The target is a sterol-binding domain protein from Dethiobacter alkaliphilus. The site is a largely helical surface that combines acidic and hydrophobic side chains, bordered by a loop near the C-terminus.

Target sequence: MDVTDFLPQVMEILDEISDDLTDMNAVFQLELKNTQTETYQLKITAGKSKWAEGTPFAATCTIKISVKDFRDLMQGKMNPTVALLTGKVKIQGDRKQLQKLQSILKKHYRDVPEIF

The binder is a nanobody, numbered sequentially rather than by an antibody scheme. Starting sequence: QVQLQESGGGLVQAGGSLRLSCAASGGSYKLSRMGWFRQAPGKEREFVAASYVVFGLGYYADSVRGRFTISRDNAKNTVYLEMNSLKPEDTAVYYCAAALLPRRRPRSSKAYDFWGQGTQVTVSS

Folding the sequences together gives this model.
Amino acid sequence: MDVTDFLPQVMEILDEISDDLTDMNAVFQLELKNTQTETYQLKITAGKSKWAEGTPFAATCTIKISVKDFRDLMQGKMNPTVALLTGKVKIQGDRKQLQKLQSILKKHYRDVPEIF
Amino acid sequence: QVQLQESGGGLVQAGGSLRLSCAASGGSYKLSRMGWFRQAPGKEREFVAASYVVFGLGYYADSVRGRFTISRDNAKNTVYLEMNSLKPEDTAVYYCAAALLPRRRPRSSKAYDFWGQGTQVTVSS
Repeated sequence: MDVTDFLPQVMEILDEISDDLTDMNAVFQLELKNTQTETYQLKITAGKSKWAEGTPFAATCTIKISVKDFRDLMQGKMNPTVALLTGKVKIQGDRKQLQKLQSILKKHYRDVPEIF
Repeated sequence: QVQLQESGGGLVQAGGSLRLSCAASGGSYKLSRMGWFRQAPGKEREFVAASYVVFGLGYYADSVRGRFTISRDNAKNTVYLEMNSLKPEDTAVYYCAAALLPRRRPRSSKAYDFWGQGTQVTVSS
């Protein structure tokens, strides 16, 4: 499992609903704890998304998780709500942006996890 | 090479239910989506439903929303289509499809790299 496989899938999901994202401006920062922390950002601006390594943009919402827990979450071995409640996932910053994104996703997709 | 094997098709009366399965095997572990298309006689292949590996998100064609449910078993690399409240117009060959990253519009058949052989679903009046 690799973050470079995950982020493009998120971008495909967002591209399908880009018309509903025109008012969203967010930088979601993913911090993956390993022997060294790997940091990635997903920037959403006016319905378009892109990802980057490191921190080229100012993060508005930061998501912290271990590489092991990230892999388990992606493979469906862990419920996202349970991961948040047990402290395996930590979210810092503007949580309202993640809540807004979740709400928009639920308009277009089924099985969107209830995180907040 | 990814190989897709469908099962579960058959004949059912209108109002009935069927469950389709599609197992993926072979080389690639990096599928972004698995889903279902269908083709009725004399019509173009049309999108039915897809499931993303990310959180198992599912999305559906309007004609099947509320009646069909896509689900995924990542341990078995298998996607399922639960079809309820079946109508004669659901009669078609159902094809499993899978896509690698990155891809274009997920409702387009051109966005999928691998295809199964198809399984016949026939809904009688």

All structures and outcomes here come from computational predictions assessed at the interface, not from measurement. Every change is to the nanobody, and the residues it touches belong to the target. Each mutant is built on and compared with the current lead, initially the starting design.

What does Phe55→Met/Leu57→Thr/Pro102→Ala do? In CDR2, Phe55 packs against target Leu73 and Pro113, and Leu57 against Ile13, Tyr109 and Val112. Pro102 in CDR3 rests on target Pro8.

Result: Predicted binding is much weaker, and no reliable pose emerges. Trimming several hydrophobic contacts at once may be responsible, but no single change can be blamed.

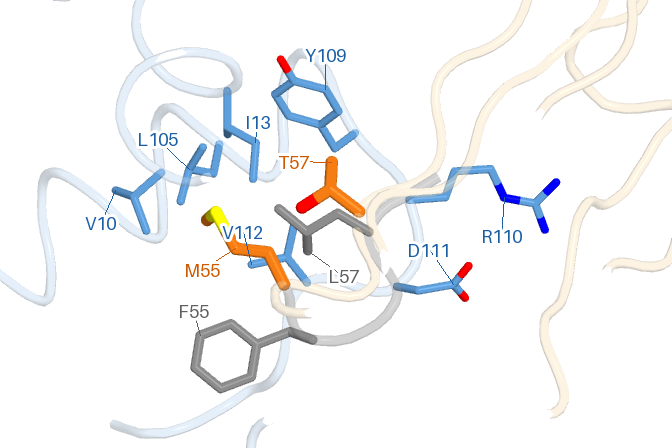
Phe55→Met and Leu57→Thr laid onto the earlier pose near target Ile13, Tyr109 and Val112, with old side chains gray, new ones orange and target residues blue. These views use one predicted model apiece and draw its polar contacts as dashes; a bond that most other predictions lack is treated as absent in the text.

How does Tyr52→Trp compare? This CDR2 tyrosine lies against target Glu12 and Ile13.

Result: The change is predicted to be tolerated, with binding about level, and the current lead stays. Trp52 also reaches Gln9 and Tyr109 and hydrogen-bonds to Glu12. There seems to be room for the larger ring, though its extra contacts bring no clear gain.

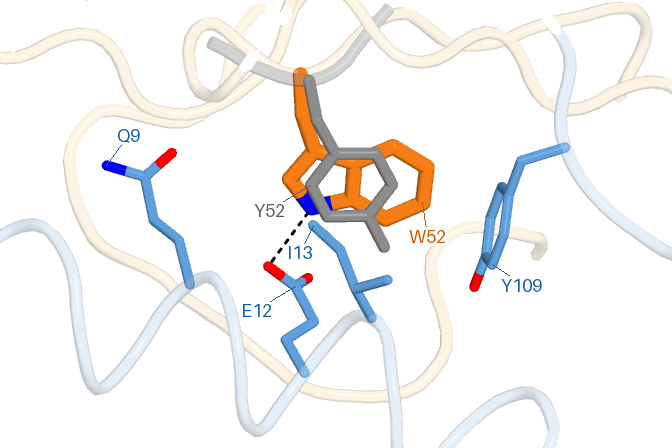
Tyr52→Trp with target Gln9, Glu12, Ile13 and Tyr109.

What about Ser32→Ile/Tyr52→Trp/Phe55→Leu? Ser32 in CDR1 touches target Gln9, Tyr52 contacts Glu12 and Ile13, and Phe55 contacts Leu73 and Pro113.

Result: Predicted binding is stronger, and this mutant becomes the current lead. Ile32 stays on Gln9, and Trp52 again hydrogen-bonds to Glu12. Leu55 settles among Phe6, Gln9, Val10, Ile13 and Met74, with a backbone hydrogen bond to Gln9, while the binder's Val54 leaves Ile13. Since Trp52 alone was neutral, the gain probably involves one or both of the other changes, perhaps through better hydrophobic packing.

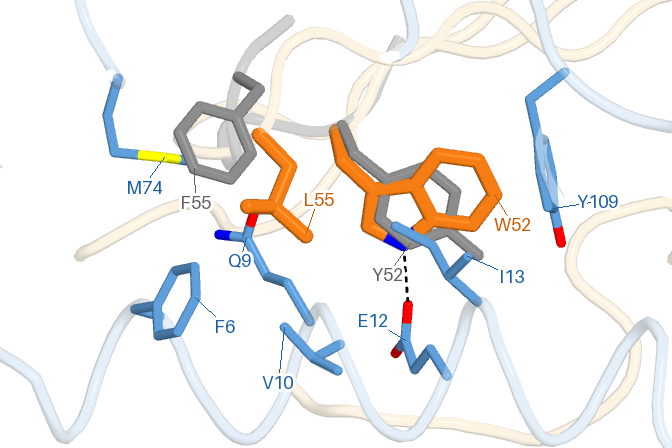
Phe55→Leu and Tyr52→Trp, with the old binder laid onto the new pose, near target Phe6, Gln9, Glu12, Ile13 and Met74.

What follows from Arg103→Thr? This CDR3 arginine makes a backbone hydrogen bond to target Glu12.

Result: The change is predicted to be damaging and is not kept. Thr103 makes the same bond, so the contacts do not explain the loss.

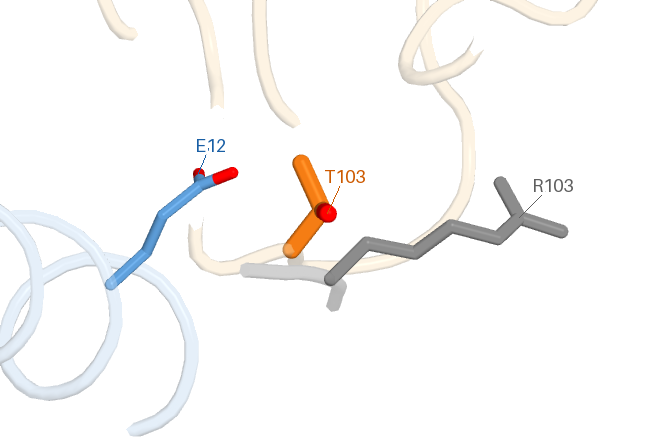
Arg103→Thr beside target Glu12.

How does Ile32→Val/Leu57→Phe/Arg107→Ser fare? Ile32 packs on target Gln9, and Leu57 on Ile13, Tyr109 and Val112. Arg107 in CDR3 only grazes Glu16.

Result: Predicted binding is weaker, so the current lead stands. Val32 and Ser107 touch what their predecessors did, while Phe57 adds target Leu105 and Pro113. A wider contact area evidently does not guarantee a better fit, though the cost could lie with any of the changes.

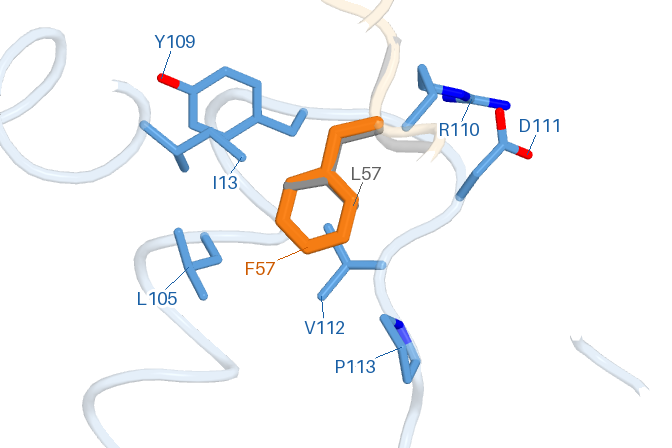
Leu57→Phe among target Ile13, Leu105, Tyr109, Val112 and Pro113.

What happens with Gly56→Ala/Leu101→Ile/Arg104→Leu? Gly56 in CDR2 brushes target Arg110 and Asp111. In CDR3, Leu101 brushes Glu12 and Arg104 forms a salt bridge with Asp15.

Result: This set is predicted to be damaging and is dropped. Ala56 forms a backbone hydrogen bond with Met74 and touches Gln75, but neither Ile101 nor Leu104 holds a steady contact. The binder's Leu55 loses its bond to Gln9, and Leu57 leaves Tyr109. Both the missing salt bridge and the disturbed CDR2 may contribute.

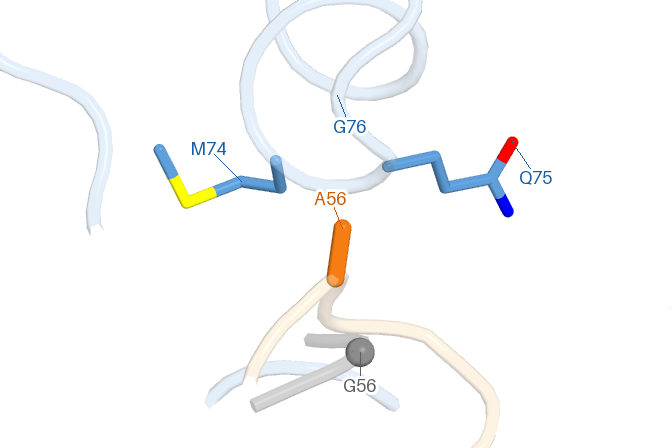
Gly56→Ala beside target Met74, Gln75 and Gly76.

What is the effect of Gly58→Glu/Leu101→Tyr/Arg107→Lys? Gly58 in CDR2 shares a backbone hydrogen bond with target Arg110. Leu101 and Arg107 make only glancing contact with Glu12 and Glu16, respectively.

Result: The mutant is passed over because predicted binding is weaker. Lys107 gains a salt bridge with Glu16, and Tyr101 remains peripheral. Glu58 keeps the backbone bond but brings its negative charge close to Asp111, a repulsion that may outweigh the gain.

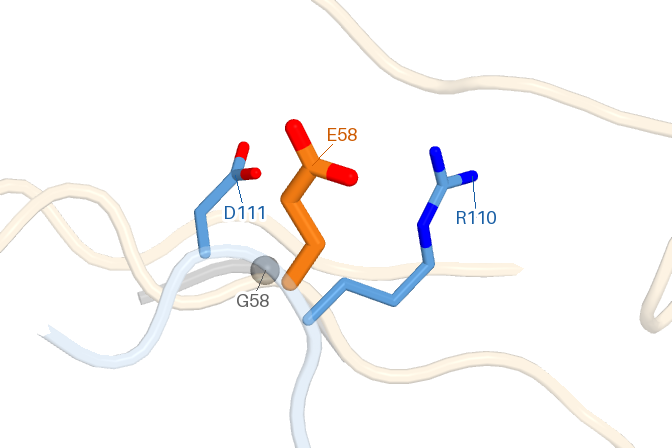
Gly58→Glu near target Arg110 and Asp111.

Where does Leu55→Ile/Tyr59→Phe/Arg104→Lys/Arg105→Gln lead? Leu55 sits among target Phe6, Gln9, Val10, Ile13 and Met74. Tyr59 in CDR2 packs on Glu16 and Tyr109 and hydrogen-bonds to Glu16. Arg104 pairs with Asp15, and Arg105 skims Glu16.

Result: Predicted binding is weaker, and the current lead is unchanged. Ile55 no longer reaches Met74, Phe59 lacks the hydroxyl and loses Glu16, and Lys104 has no lasting contact. Gln105 still skims Glu16. These chemically modest swaps may add up through several small losses.

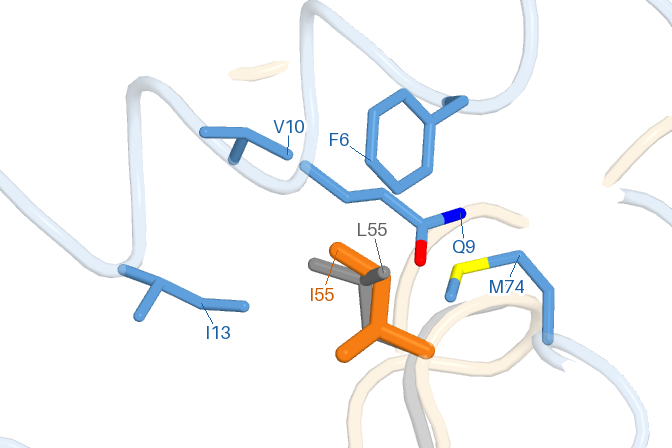
Leu55→Ile among target Phe6, Gln9, Val10, Ile13 and Met74.

What does Pro106→Arg do? This CDR3 proline packs against target Glu16.

Result: The change is predicted to be advantageous and joins the current lead. Arg106 lies along Glu12, Asp15 and Glu16, forming salt bridges with the last two. A long, positive side chain probably suits this acidic helix face. Elsewhere, the binder's Ile32, Arg33 and Trp52 gain packing, while Gly58 and Tyr59 give up their hydrogen bonds and Tyr59 leaves target Tyr109.

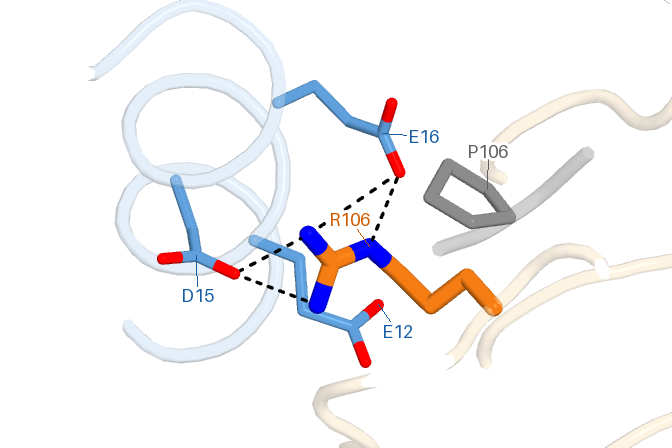
Pro106→Arg with target Glu12, Asp15 and Glu16.

How does Arg106→Met compare? Arg106 packs on target Glu12 and pairs with Asp15 and Glu16.

Result: Predicted binding is much weaker, so arginine stays. Met106 keeps only packing and a backbone hydrogen bond with Glu16. The packing gained by the binder's Ile32, Arg33 and Trp52 disappears, although Gly58 recovers its bond to target Arg110. Methionine is long and flexible but neutral, which suggests that arginine's charged tip is what counts.

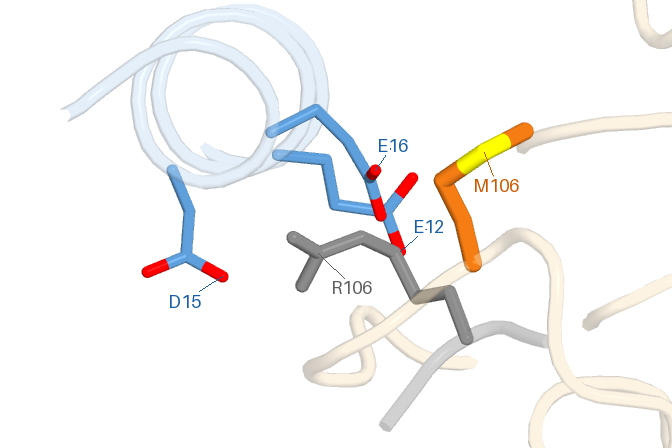
Arg106→Met with target Glu12, Asp15 and Glu16.

What comes of Lys30→Pro/Leu55→Tyr/Arg106→Lys/Arg107→Tyr? Lys30 in CDR1 forms a salt bridge with target Asp5, and Leu55 packs on Phe6, Gln9, Val10 and Ile13. Arg106 pairs with Asp15 and Glu16, and Arg107 now also pairs with Glu16.

Result: The combination is predicted to be severely damaging and is discarded. The binder has no dependable placement. Disturbed charge pairing or a proline-constrained CDR1 could be responsible, and the individual changes cannot be judged.

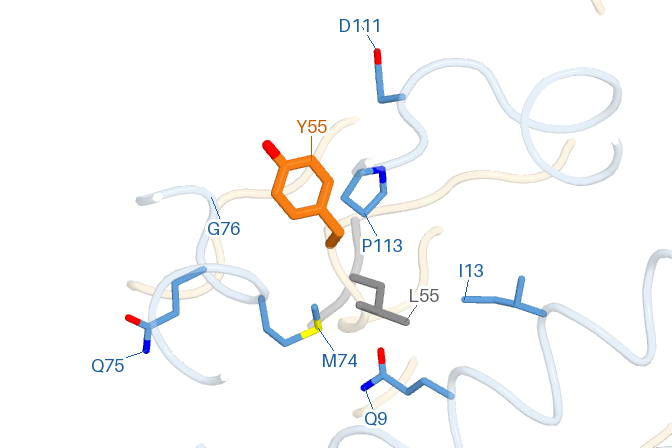
Leu55→Tyr laid onto the earlier pose near target Gln9, Ile13, Met74 and Pro113.

What about Ile32→Leu/Leu55→Asp/Gly58→Tyr/Arg106→Gln? Ile32 touches target Pro8 and Gln9, and Leu55 lies against Phe6, Gln9, Val10 and Ile13. Gly58 just grazes Tyr109, while Arg106 bridges Asp15 and Glu16.

Result: Predicted binding is far weaker, with no trustworthy pose, and the current lead holds. Placing a carboxylate in a hydrophobic patch and removing the charge at 106 are both plausible causes.

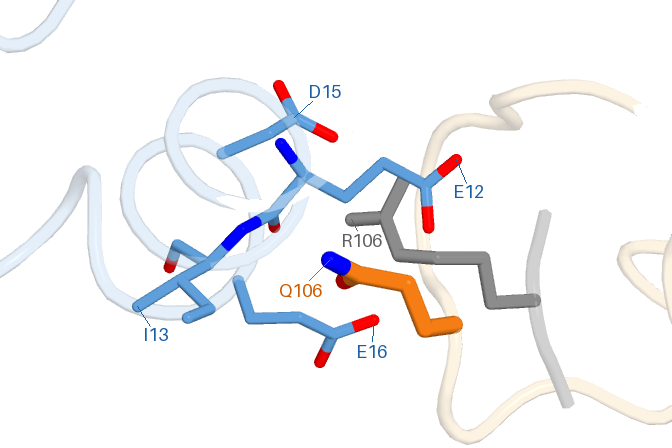
Arg106→Gln with target Glu12, Ile13, Asp15 and Glu16.

How does Leu31→Asp/Trp52→Gly/Leu57→Phe fare? Leu31 in CDR1 lightly touches target Gln9. Trp52 spans Gln9, Glu12, Ile13, Glu16 and Tyr109, and Leu57 contacts Ile13, Tyr109, Asp111 and Val112.

Result: These changes are predicted to be heavily damaging and are not adopted. No convincing complex is modelled. Removing the tryptophan ring probably leaves a central gap, though Asp31 and Phe57 may share the blame.

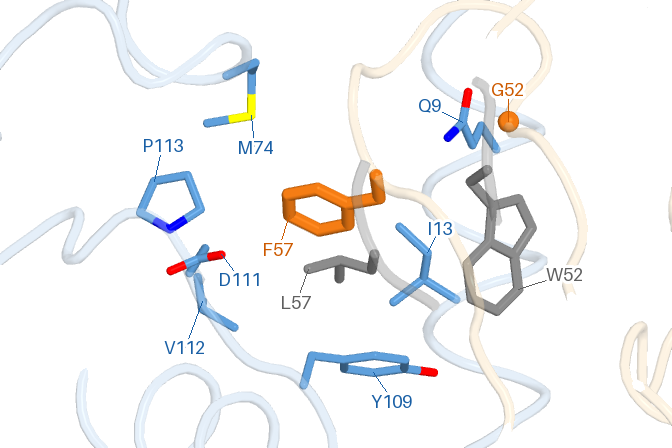
Leu57→Phe and Trp52→Gly near target Gln9, Ile13, Tyr109 and Val112.

What happens with Lys30→Ser? Lys30 packs against target Asp5 and forms a salt bridge with it.

Result: The change is predicted to be tolerated, without displacing the current lead. Ser30 has no persistent contact, and the binder's Leu55 loses Phe6. The salt bridge seems to be worth little, perhaps because water competes well for charges at the edge of an interface.

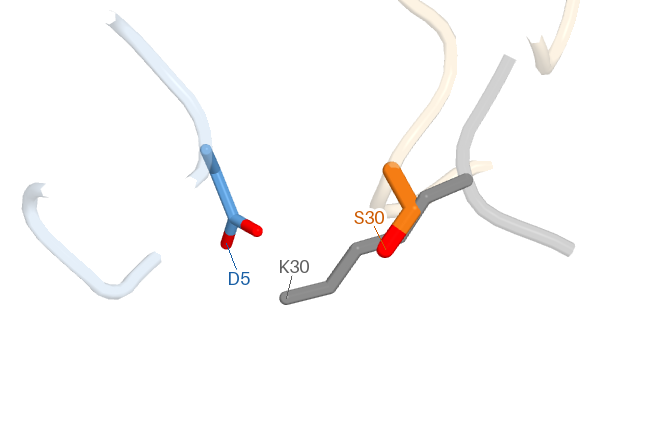
Lys30→Ser beside target Asp5.

What is the effect of Ile32→Arg/Gly58→Tyr/Arg103→Gln/Arg107→Tyr? Ile32 rests on target Pro8 and Gln9, and Gly58 brushes Tyr109. Arg103 makes a backbone hydrogen bond to Glu12, and Arg107 pairs with Glu16.

Result: Predicted binding is much weaker, and the mutant is set aside. The pose shifts: Arg32 pairs with Glu12, the binder's Arg33 moves from Glu12 to Glu16, and Trp52 loses its hydrogen bond. Tyr58 bonds to the backbone of target Arg110, while Gln103 and Tyr107 scarcely reach the target. The new salt bridges may simply displace a better arrangement.

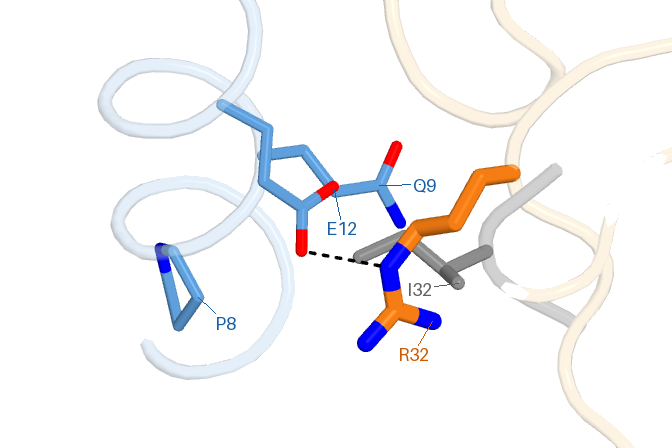
Ile32→Arg near target Pro8, Gln9 and Glu12.

What does Ser28→Thr/Lys30→Ser/Leu55→Tyr/Arg103→Thr do? Ser28 in CDR1 has no steady contact, and Lys30 pairs with target Asp5. Leu55 packs on Phe6, Gln9, Val10 and Ile13, and Arg103 makes a backbone hydrogen bond to Glu12.

Result: Predicted binding is much stronger, and all four changes enter the current lead. Thr28 stays clear of the target, Ser30 hydrogen-bonds to Asp5, and Thr103 keeps the backbone bond. Tyr55 packs on Leu73 and Pro113, as the original phenylalanine did, and adds packing and a backbone hydrogen bond with Met74. The binder's Val54 regains Ile13, while Val53 touches Met1 and bonds to Gln9.

This repacking of CDR2 is a plausible source of the gain, since Ser30 alone was neutral and Thr103 alone was damaging in an earlier lead. Tyr55 is never tested alone, however, and it also appeared in a much poorer mutant, so the credit belongs to the combination.

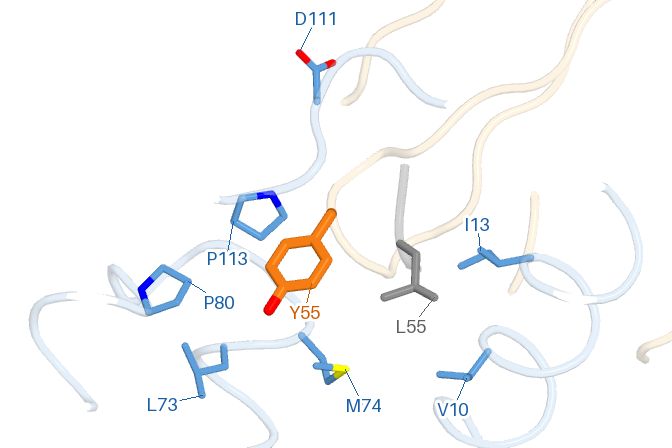
Leu55→Tyr near target Ile13, Leu73, Met74 and Pro113.

What follows from Ile32→Gln/Trp52→His/Arg106→Lys/Arg107→His? Ile32 touches target Gln9, and Trp52 covers Gln9, Glu12, Ile13, Glu16 and Tyr109. Arg106 pairs with Asp15 and Glu16, and Arg107 with Glu16.

Result: The set is predicted to be very damaging, giving no credible pose, and the current lead remains. Histidine covers less surface than tryptophan and is mostly uncharged, so both packing and charge pairing may suffer.

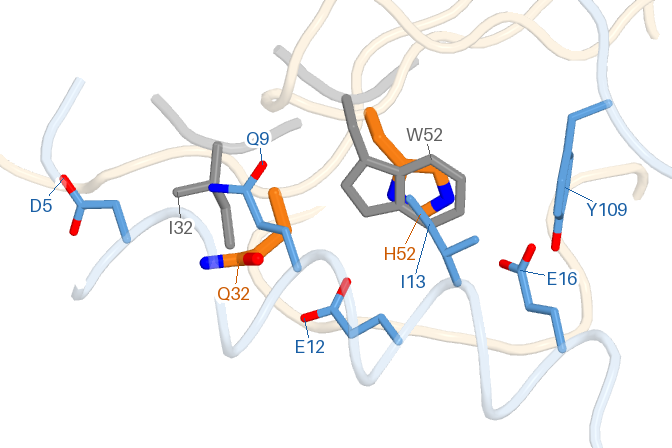
Trp52→His and Ile32→Gln near target Gln9, Glu12, Ile13, Glu16 and Tyr109.

How does Leu57→Gln compare? Leu57 nestles among target Ile13, Tyr109, Asp111 and Val112.

Result: Predicted binding is far weaker, with no well-defined pose, so leucine stays. A polar amide probably suits this largely hydrophobic niche poorly. Mutants containing threonine or phenylalanine here also lost ground, which is consistent with a need for both nonpolar character and the right shape.

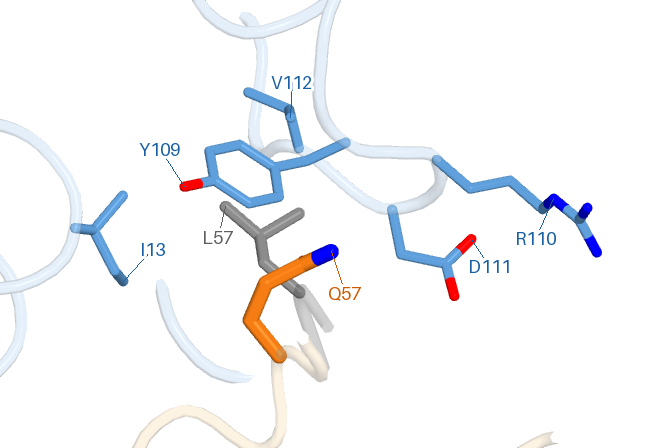
Leu57→Gln among target Ile13, Tyr109, Asp111 and Val112.

The best design overall carries Ser28→Thr/Lys30→Ser/Ser32→Ile/Tyr52→Trp/Phe55→Tyr/Arg103→Thr/Pro106→Arg. Its interface is confidently modelled, and its predicted binding is much stronger than that of the starting design.

Final sequence: QVQLQESGGGLVQAGGSLRLSCAASGGTYSLIRMGWFRQAPGKEREFVAASWVVYGLGYYADSVRGRFTISRDNAKNTVYLEMNSLKPEDTAVYYCAAALLPTRRRRSSKAYDFWGQGTQVTVSS

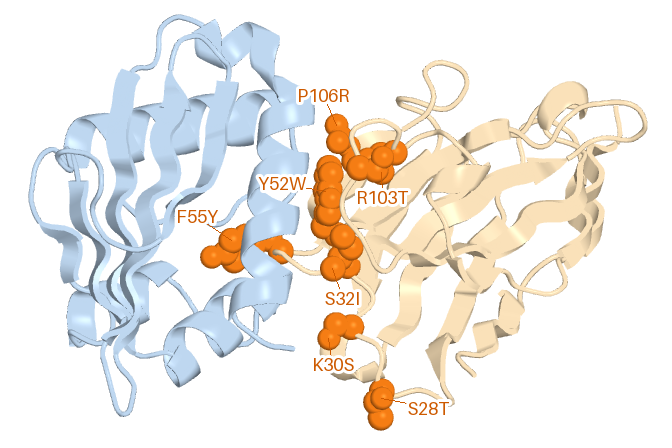
The whole final complex, with the target pale blue, the binder pale orange and side chains that differ from the start shown as orange spheres.

The predictions favor a binder that pairs hydrophobic packing from CDR2 with positive charge from CDR3. Leucine at 57 suits the niche formed by target Ile13, Tyr109 and Val112. A large aromatic at 52, tyrosine or tryptophan, covers Glu12 and Ile13. In the best combination, Val54 and Tyr55 extend the packing to Met74, with the tyrosine also reaching Leu73 and Pro113.

On the target's acidic helix face, arginine at 106 has the clearest support, bridging Asp15 and Glu16. The binder's Arg33, Arg104 and Arg107 pair with Glu12, Asp15 and Glu16, respectively, whereas the salt bridge from position 30 appears dispensable.

The predictions most directly disfavor a polar residue at 57 and loss of the charge at 106. With less certainty, since these changes came in groups, they also disfavor shrinking the ring at 52, placing acidic side chains at 55 or 58, and putting an arginine at 32 that competes for Glu12.